# Substitutions in a nanobody against a ribbon-helix-helix protein

The target is a ribbon-helix-helix domain-containing protein from Alphaproteobacteria.

Target sequence: MLQKRSVNISGHATSISLEEEFWDQLKTIAKNKRLGLNDLIAEVDESRVGNLSSELRVFVLKDVLARL

Starting nanobody (VHH), numbered sequentially along the chain: EVQLVESGGGLVQAGGSLRLSCAASGFTFSRYAMGWYRQAPGKQRVVVAVISSPGNTNYANSVKGRFTISRDNAKNTVYLQMNSLKPEDTAVYYCARISVFSFSGADSWGQGTQVTVSS

In silico complex, binder last:
Amino acid sequence: MLQKRSVNISGHATSISLEEEFWDQLKTIAKNKRLGLNDLIAEVDESRVGNLSSELRVFVLKDVLARL
Amino acid sequence: EVQLVESGGGLVQAGGSLRLSCAASGFTFSRYAMGWYRQAPGKQRVVVAVISSPGNTNYANSVKGRFTISRDNAKNTVYLQMNSLKPEDTAVYYCARISVFSFSGADSWGQGTQVTVSS
């Protein structure tokens, strides 16, 4: 199920829509890296080339694949 | 060239304290999350504490309440205050520049400083 959340990135609110499975993985990755969820998303946003929701899905996919 | 140089390690009795320092150069320090990792003999290197660019801190459960990470952006330095030290804290401690895109969690490392806690 697609879930929309407002996330504060570098001092401004940004609206992000991701499926629940991706939100769950982002929380897990943030915990494993010892970062807050907003700090993790801000790091991905700093490096993104395209749409943030798409970059976050790809980021989650790459992290999950690296753990297999 | 990114350089991270740790100092402050040594031998200490259980219950004691140490303060580790990490001098950073070769990058815009204030824009990066920084961390301390440790590696006990025969074990994998694991994250101990992370401080984000804006200063938010997170700790491994095993050190929470005993260790404090901090940063001084004017001095390009990150610190780890270690209190109530236990023999199981014995490890090489590494300063790290955090990268969320690296599987290990970091893309740059110091040479490490030995911390030995005797009972």

Every structure and binding effect here is a computational prediction, and nothing has been measured experimentally.

1. As far as predicted binding goes, S52F is strongly detrimental. In the starting design, which is the first running best, Ser52 of the binder's CDR2 lies against the target's Asp39 and forms a hydrogen bond with it. A small hydroxyl side chain suits a carboxylate at close range, whereas phenylalanine is bulky and has no donor to offer. The variant cannot be placed reliably on the target, so crowding and the loss of that bond are likely explanations only.

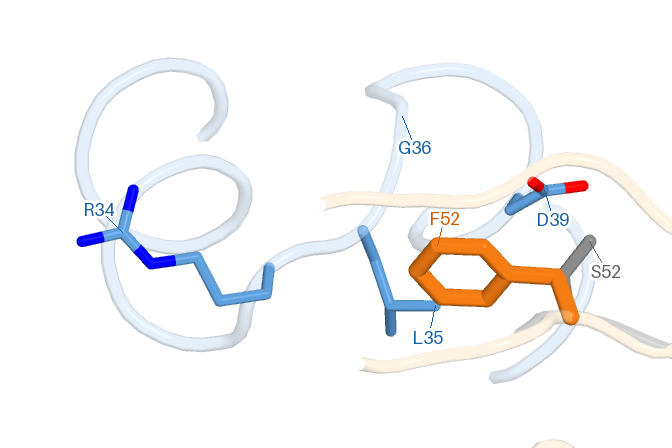
S52F, with the variant laid onto the earlier design's pose, showing the old side chain in gray, the new one in orange and target residues Arg34, Leu35, Gly36 and Asp39 in blue. Each close-up shows one of several predicted models, with close polar atoms joined by dashes; a bond that most other predictions lack is treated as absent in the text.

2. With S99G, predicted binding weakens sharply. The binder's Ser99, in CDR3, only grazes target Lys33, and the variant yields no dependable binding geometry, so direct contacts do not explain a loss this large. Glycine gives the backbone extra freedom, which may unsettle the loop just ahead of binder residues 100 to 103, all of which meet the target. Serine stays.

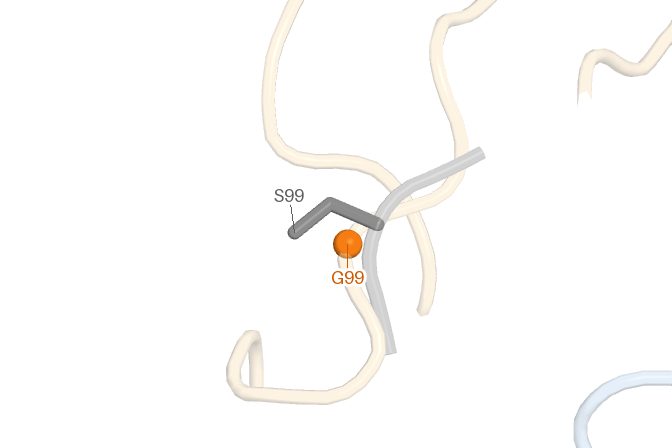
The S99G site, with no target residue close enough to be drawn.

3. Against the running best, Y59E is predicted to leave binding about unchanged. Tyr59 in the binder's CDR2 makes only glancing contact with target Arg34, and so does the glutamate. Opposite charges might suggest a salt bridge, but none appears. The neighbouring binder residue Asn58 does gain a hydrogen bond to Arg34, without any overall benefit, and the substitution is not carried forward.

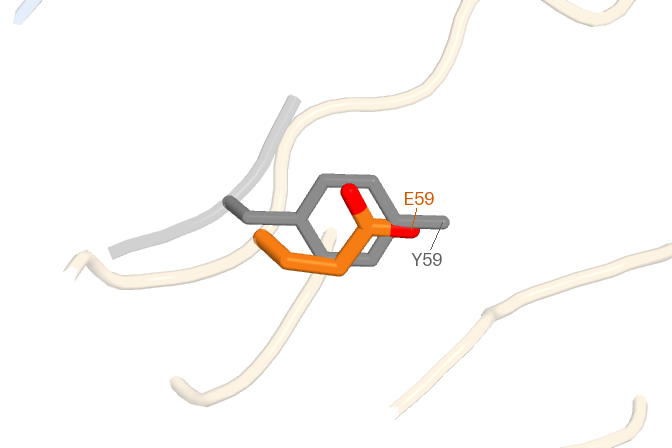
The Y59E site, with no target residue near enough to appear.

4. The N56K variant is predicted to bind far less tightly than the running best. Asn56 in the binder's CDR2 hydrogen-bonds to target Asp39, alongside Ser52. Lysine complements aspartate in charge, yet the variant has no trustworthy placement on the target. A reasonable inference is that its long, flexible side chain cannot put a donor where the short amide does. Asn56 remains.

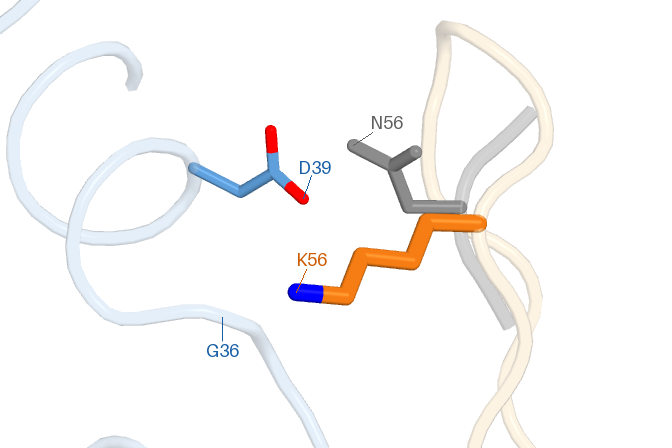
N56K beside target residues Gly36 and Asp39.

5. For V100R, the prediction is that binding goes down. Val100 in the binder's CDR3 nestles among target Lys33, Leu40, Glu43 and Phe59, and its backbone hydrogen-bonds to Lys33. Arginine could in principle pair with Glu43, but no reliable arrangement of the complex emerges. A compact nonpolar side chain probably fits the surface of Leu40 and Phe59 better than a long charged one, and valine is kept.

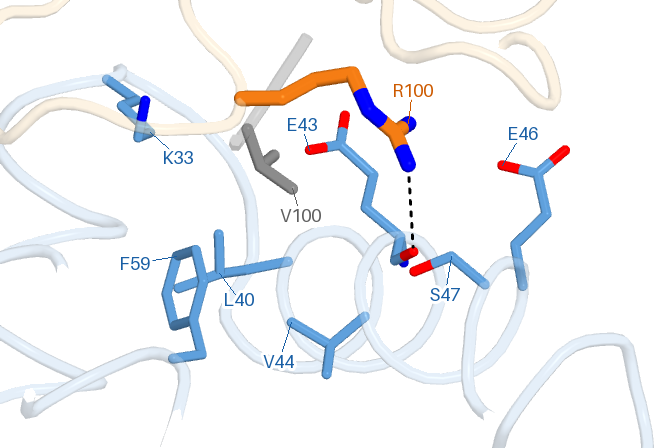
V100R among target residues including Lys33, Leu40, Glu43 and Phe59.

6. F101W renders the nanobody a stronger binder in the prediction. Phe101 in its CDR3 rests against target Val44, Ser47 and Phe59. Tryptophan keeps the Phe59 contact, gives up Val44, reaches Glu55 and Lys62, and forms a hydrogen bond with Ser47. The indole offers a broader aromatic face and an NH donor, which plausibly suit this partly polar helical surface. The variant becomes the running best.

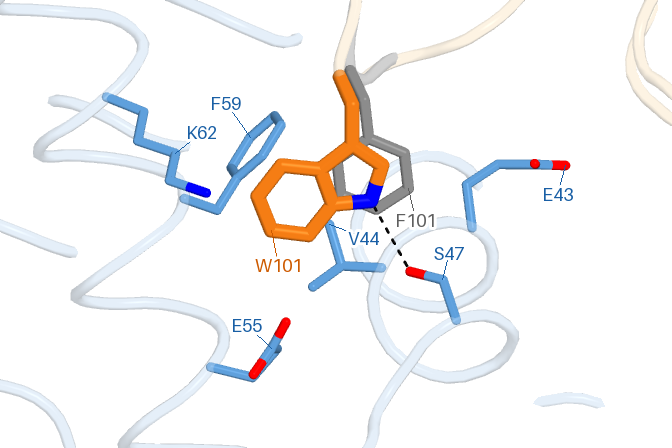
F101W with target residues Glu43, Val44, Ser47, Glu55, Phe59 and Lys62.

7. In terms of predicted binding, A33N is roughly neutral. Ala33 in the binder's CDR1 scarcely reaches target Glu43, while asparagine hydrogen-bonds to it and leans on target Leu35. The backbone of binder Val100 also gains a hydrogen bond to Glu43, but Trp101 loses contact with target Lys62. That loss, or the cost of stripping water from polar groups, may offset the gains. Alanine is retained.

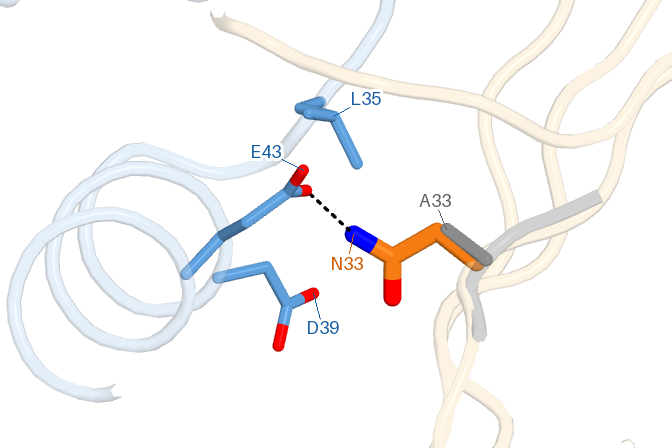
A33N near target residues Leu35, Asp39 and Glu43.

8. With N56Y, binding is expected to weaken. The substitution removes the CDR2 amide that hydrogen-bonds to target Asp39, and the resulting complex is too uncertain for its contacts to be read. Tyrosine can donate a hydrogen bond, but its hydroxyl sits at the far end of a rigid ring. As with lysine, the reach is probably unsuitable, and the running best keeps Asn56.

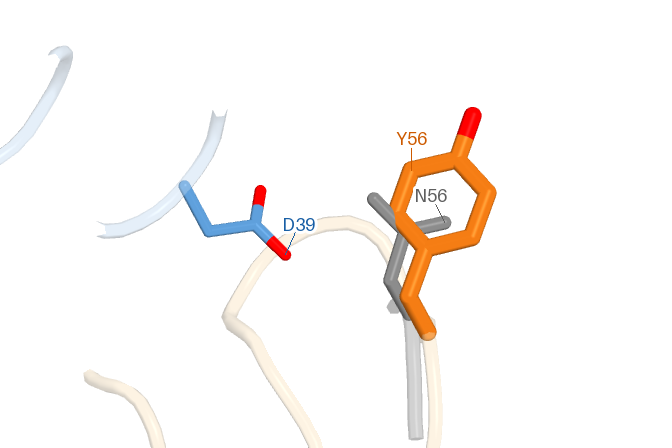
N56Y next to target residue Asp39.

9. Compared with the running best, S102K is predicted to give a better binder. This CDR3 position hydrogen-bonds to target Lys33 through its backbone, which serine and lysine both supply. Elsewhere, binder Asn56 now also sits snugly against target Asp39. The lysine side chain gains no contact of its own, so its benefit may be indirect, perhaps through the shape of the loop. S102K joins F101W in the running best.

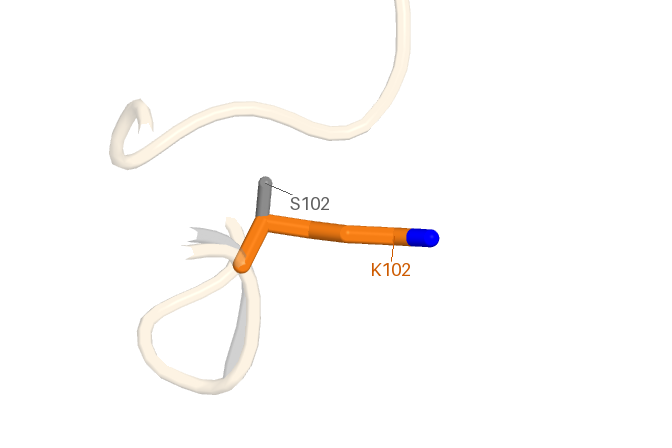
The S102K site, with no target residue within drawing distance.

10. The A33N variant, now made with Lys102 present, is predicted to bind about as tightly as the running best. Asparagine again turns a faint contact with target Glu43 into a hydrogen bond and meets Leu35, and the binder's Val100 backbone again bonds to Glu43. This time binder Trp101 gains contact with target Val44, while Asn56 loses its close packing against target Asp39. Added hydrogen bonds need not improve a design, and Ala33 stays.

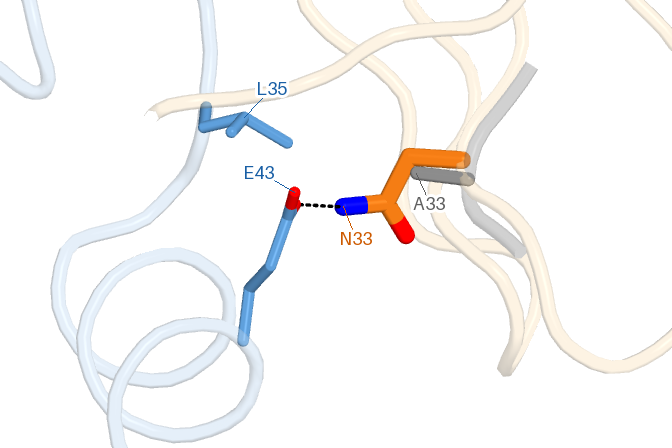
A33N with target residues Leu35 and Glu43.

11. For predicted binding to the target, N56A is detrimental. Binder Asn56 both hydrogen-bonds to target Asp39 and lies against it, whereas alanine hardly reaches it. This comparison is informative because a methyl group is unlikely to crowd anything. The loss therefore suggests that the amide makes a positive contribution, beyond being small enough to fit. Asn56 is kept.

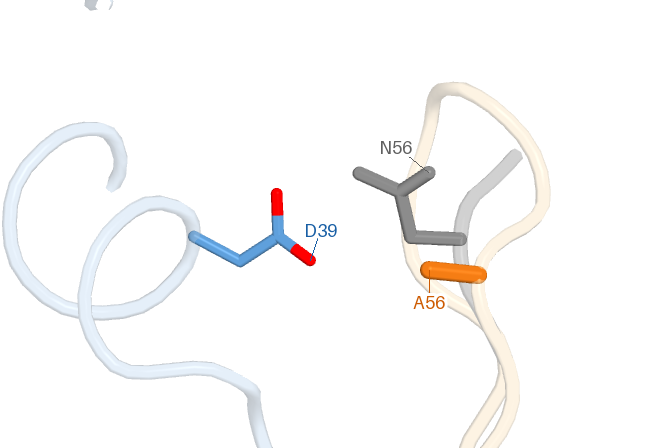
N56A beside target residue Asp39.

12. S99N makes the binder more potent in predicted binding. Neither serine nor asparagine at this CDR3 position holds a consistent contact with the target here. The changes lie elsewhere: binder Asn58 now meets target Leu35, and Trp101 meets target Val44. Together with the glycine result, this suggests that position 99 helps set the conformation of the loop, although the contacts do not show how. S99N is carried forward with F101W and S102K.

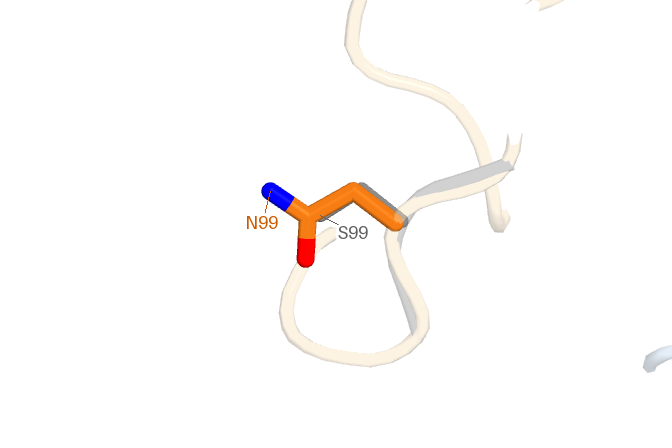
The S99N site, with no target residue close enough to be shown.

13. As far as computed binding goes, S52G is highly detrimental. Binder Ser52 supplies a hydrogen bond and close contact to target Asp39, and glycine maintains no contact with the target at all. Both enlarging this side chain and removing it are thus very costly in the predictions. The two substitutions share the loss of the hydroxyl, which points to its bond with Asp39 as an anchor. Serine remains.

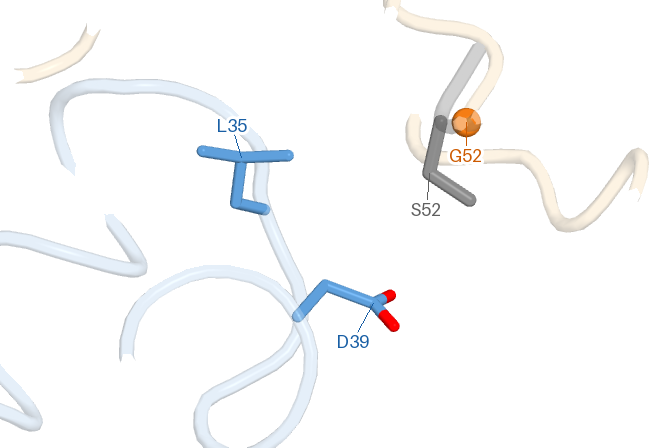
S52G near target residues Leu35 and Asp39.

14. With W101F, predicted binding holds about steady. The restored phenylalanine in CDR3 touches target Val44, Ser47 and Phe59, giving up tryptophan's hydrogen bond to Ser47 and its contacts with Glu55 and Lys62. Tryptophan's earlier advantage is no longer evident with Asn99 and Lys102 in the binder. Its extra interactions seem to matter only in some backgrounds, while either ring can cover Phe59. The running best keeps Trp101.

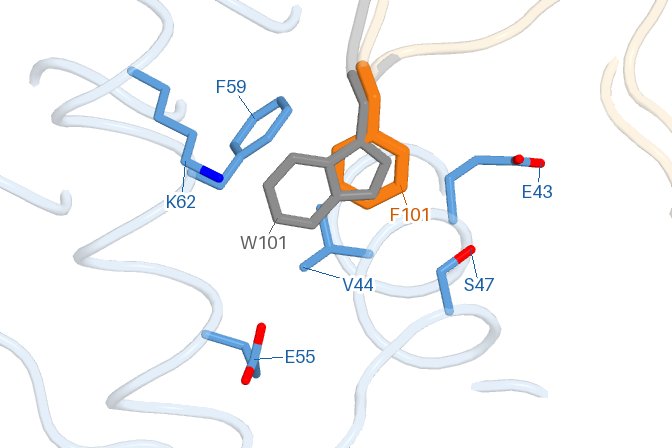
W101F with target residues Glu43, Val44, Ser47, Glu55, Phe59 and Lys62.

15. Against the running best, K102S is predicted to leave a poorer binder. The backbone hydrogen bond from this CDR3 position to target Lys33 survives, but other interactions do not. Binder Asn58 parts from target Leu35, Trp101 parts from target Val44, and Phe103 loses a backbone hydrogen bond to Lys33. The reversal agrees with S102K and supports the idea that lysine helps seat other residues. Lys102 stays.

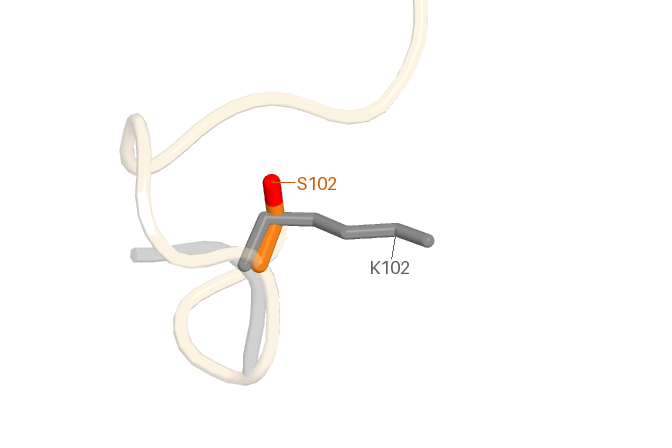
The K102S site, with no target residue near enough to be drawn.

16. The V50F variant is modelled as binding far less tightly than the running best. Val50 in the binder's CDR2 fits against Arg34 and Leu35 in a target loop, and phenylalanine retains only Leu35. Binder Ser52 also loses both its hydrogen bond and its packing with target Asp39, and Trp101 loses target Val44. The larger ring probably props the surfaces apart, disturbing contacts well beyond its own. Valine is retained.

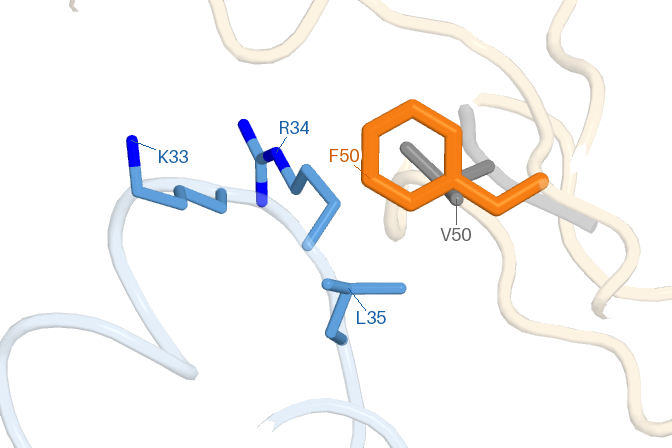
V50F beside target residues Lys33, Arg34 and Leu35.

17. For Y59S, the computed call is that binding is essentially flat. Serine, like tyrosine, only brushes target Arg34 from this CDR2 position, and binder Asn58 loses its contact with target Leu35 at no evident cost. Aromatic, acidic and small polar side chains have all fared alike here, as would be expected at the rim of an interface. The substitution is not adopted.

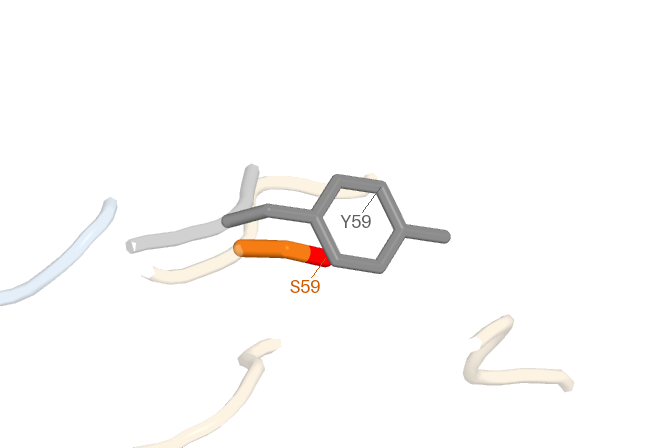
The Y59S site, with no target residue close enough to appear.

The best design overall is variant 12, which carries S99N, F101W and S102K, all in CDR3. It is predicted to bind far better than the starting design, although confidence in its modelled interface is only moderate.

Final sequence: EVQLVESGGGLVQAGGSLRLSCAASGFTFSRYAMGWYRQAPGKQRVVVAVISSPGNTNYANSVKGRFTISRDNAKNTVYLQMNSLKPEDTAVYYCARINVWKFSGADSWGQGTQVTVSS

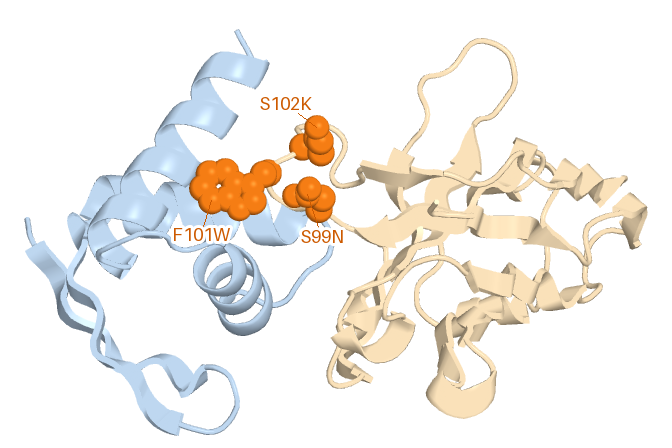
The whole final complex, with the target in pale blue, the binder in pale orange and the side chains that differ from the start as orange spheres.

The predictions favor a binder that meets the target's Asp39 with short polar side chains, Ser52 and Asn56. Next to them, the target loop at Arg34 and Leu35 is covered by the binder's Val50 and Asn58, with framework Val47 also touching Arg34. On the target helices, they favor a compact nonpolar Val100 against Leu40 and Phe59, and an aromatic residue at binder position 101, where tryptophan and phenylalanine fare about equally in the final background. The binder's backbone at 102 and 103 bonds to target Lys33, and Phe103 lies against target Ala66 and Arg67, though Val47, Asn58 and Phe103 are untested by substitution. Asn99 and Lys102 are preferred, apparently for indirect reasons.

The changes to avoid in the binder, by these predictions, are a bulky ring at 50 or 52, glycine at 52 or 99, a long side chain or loss of the amide at 56, arginine at 100, and a return to serine at 102. Asparagine at 33 and the replacements tried at 59 offer no predicted gain. Above all, the predictions favor keeping the close polar fit around target Asp39 while CDR3 presents nonpolar and aromatic side chains to the surface around target Phe59.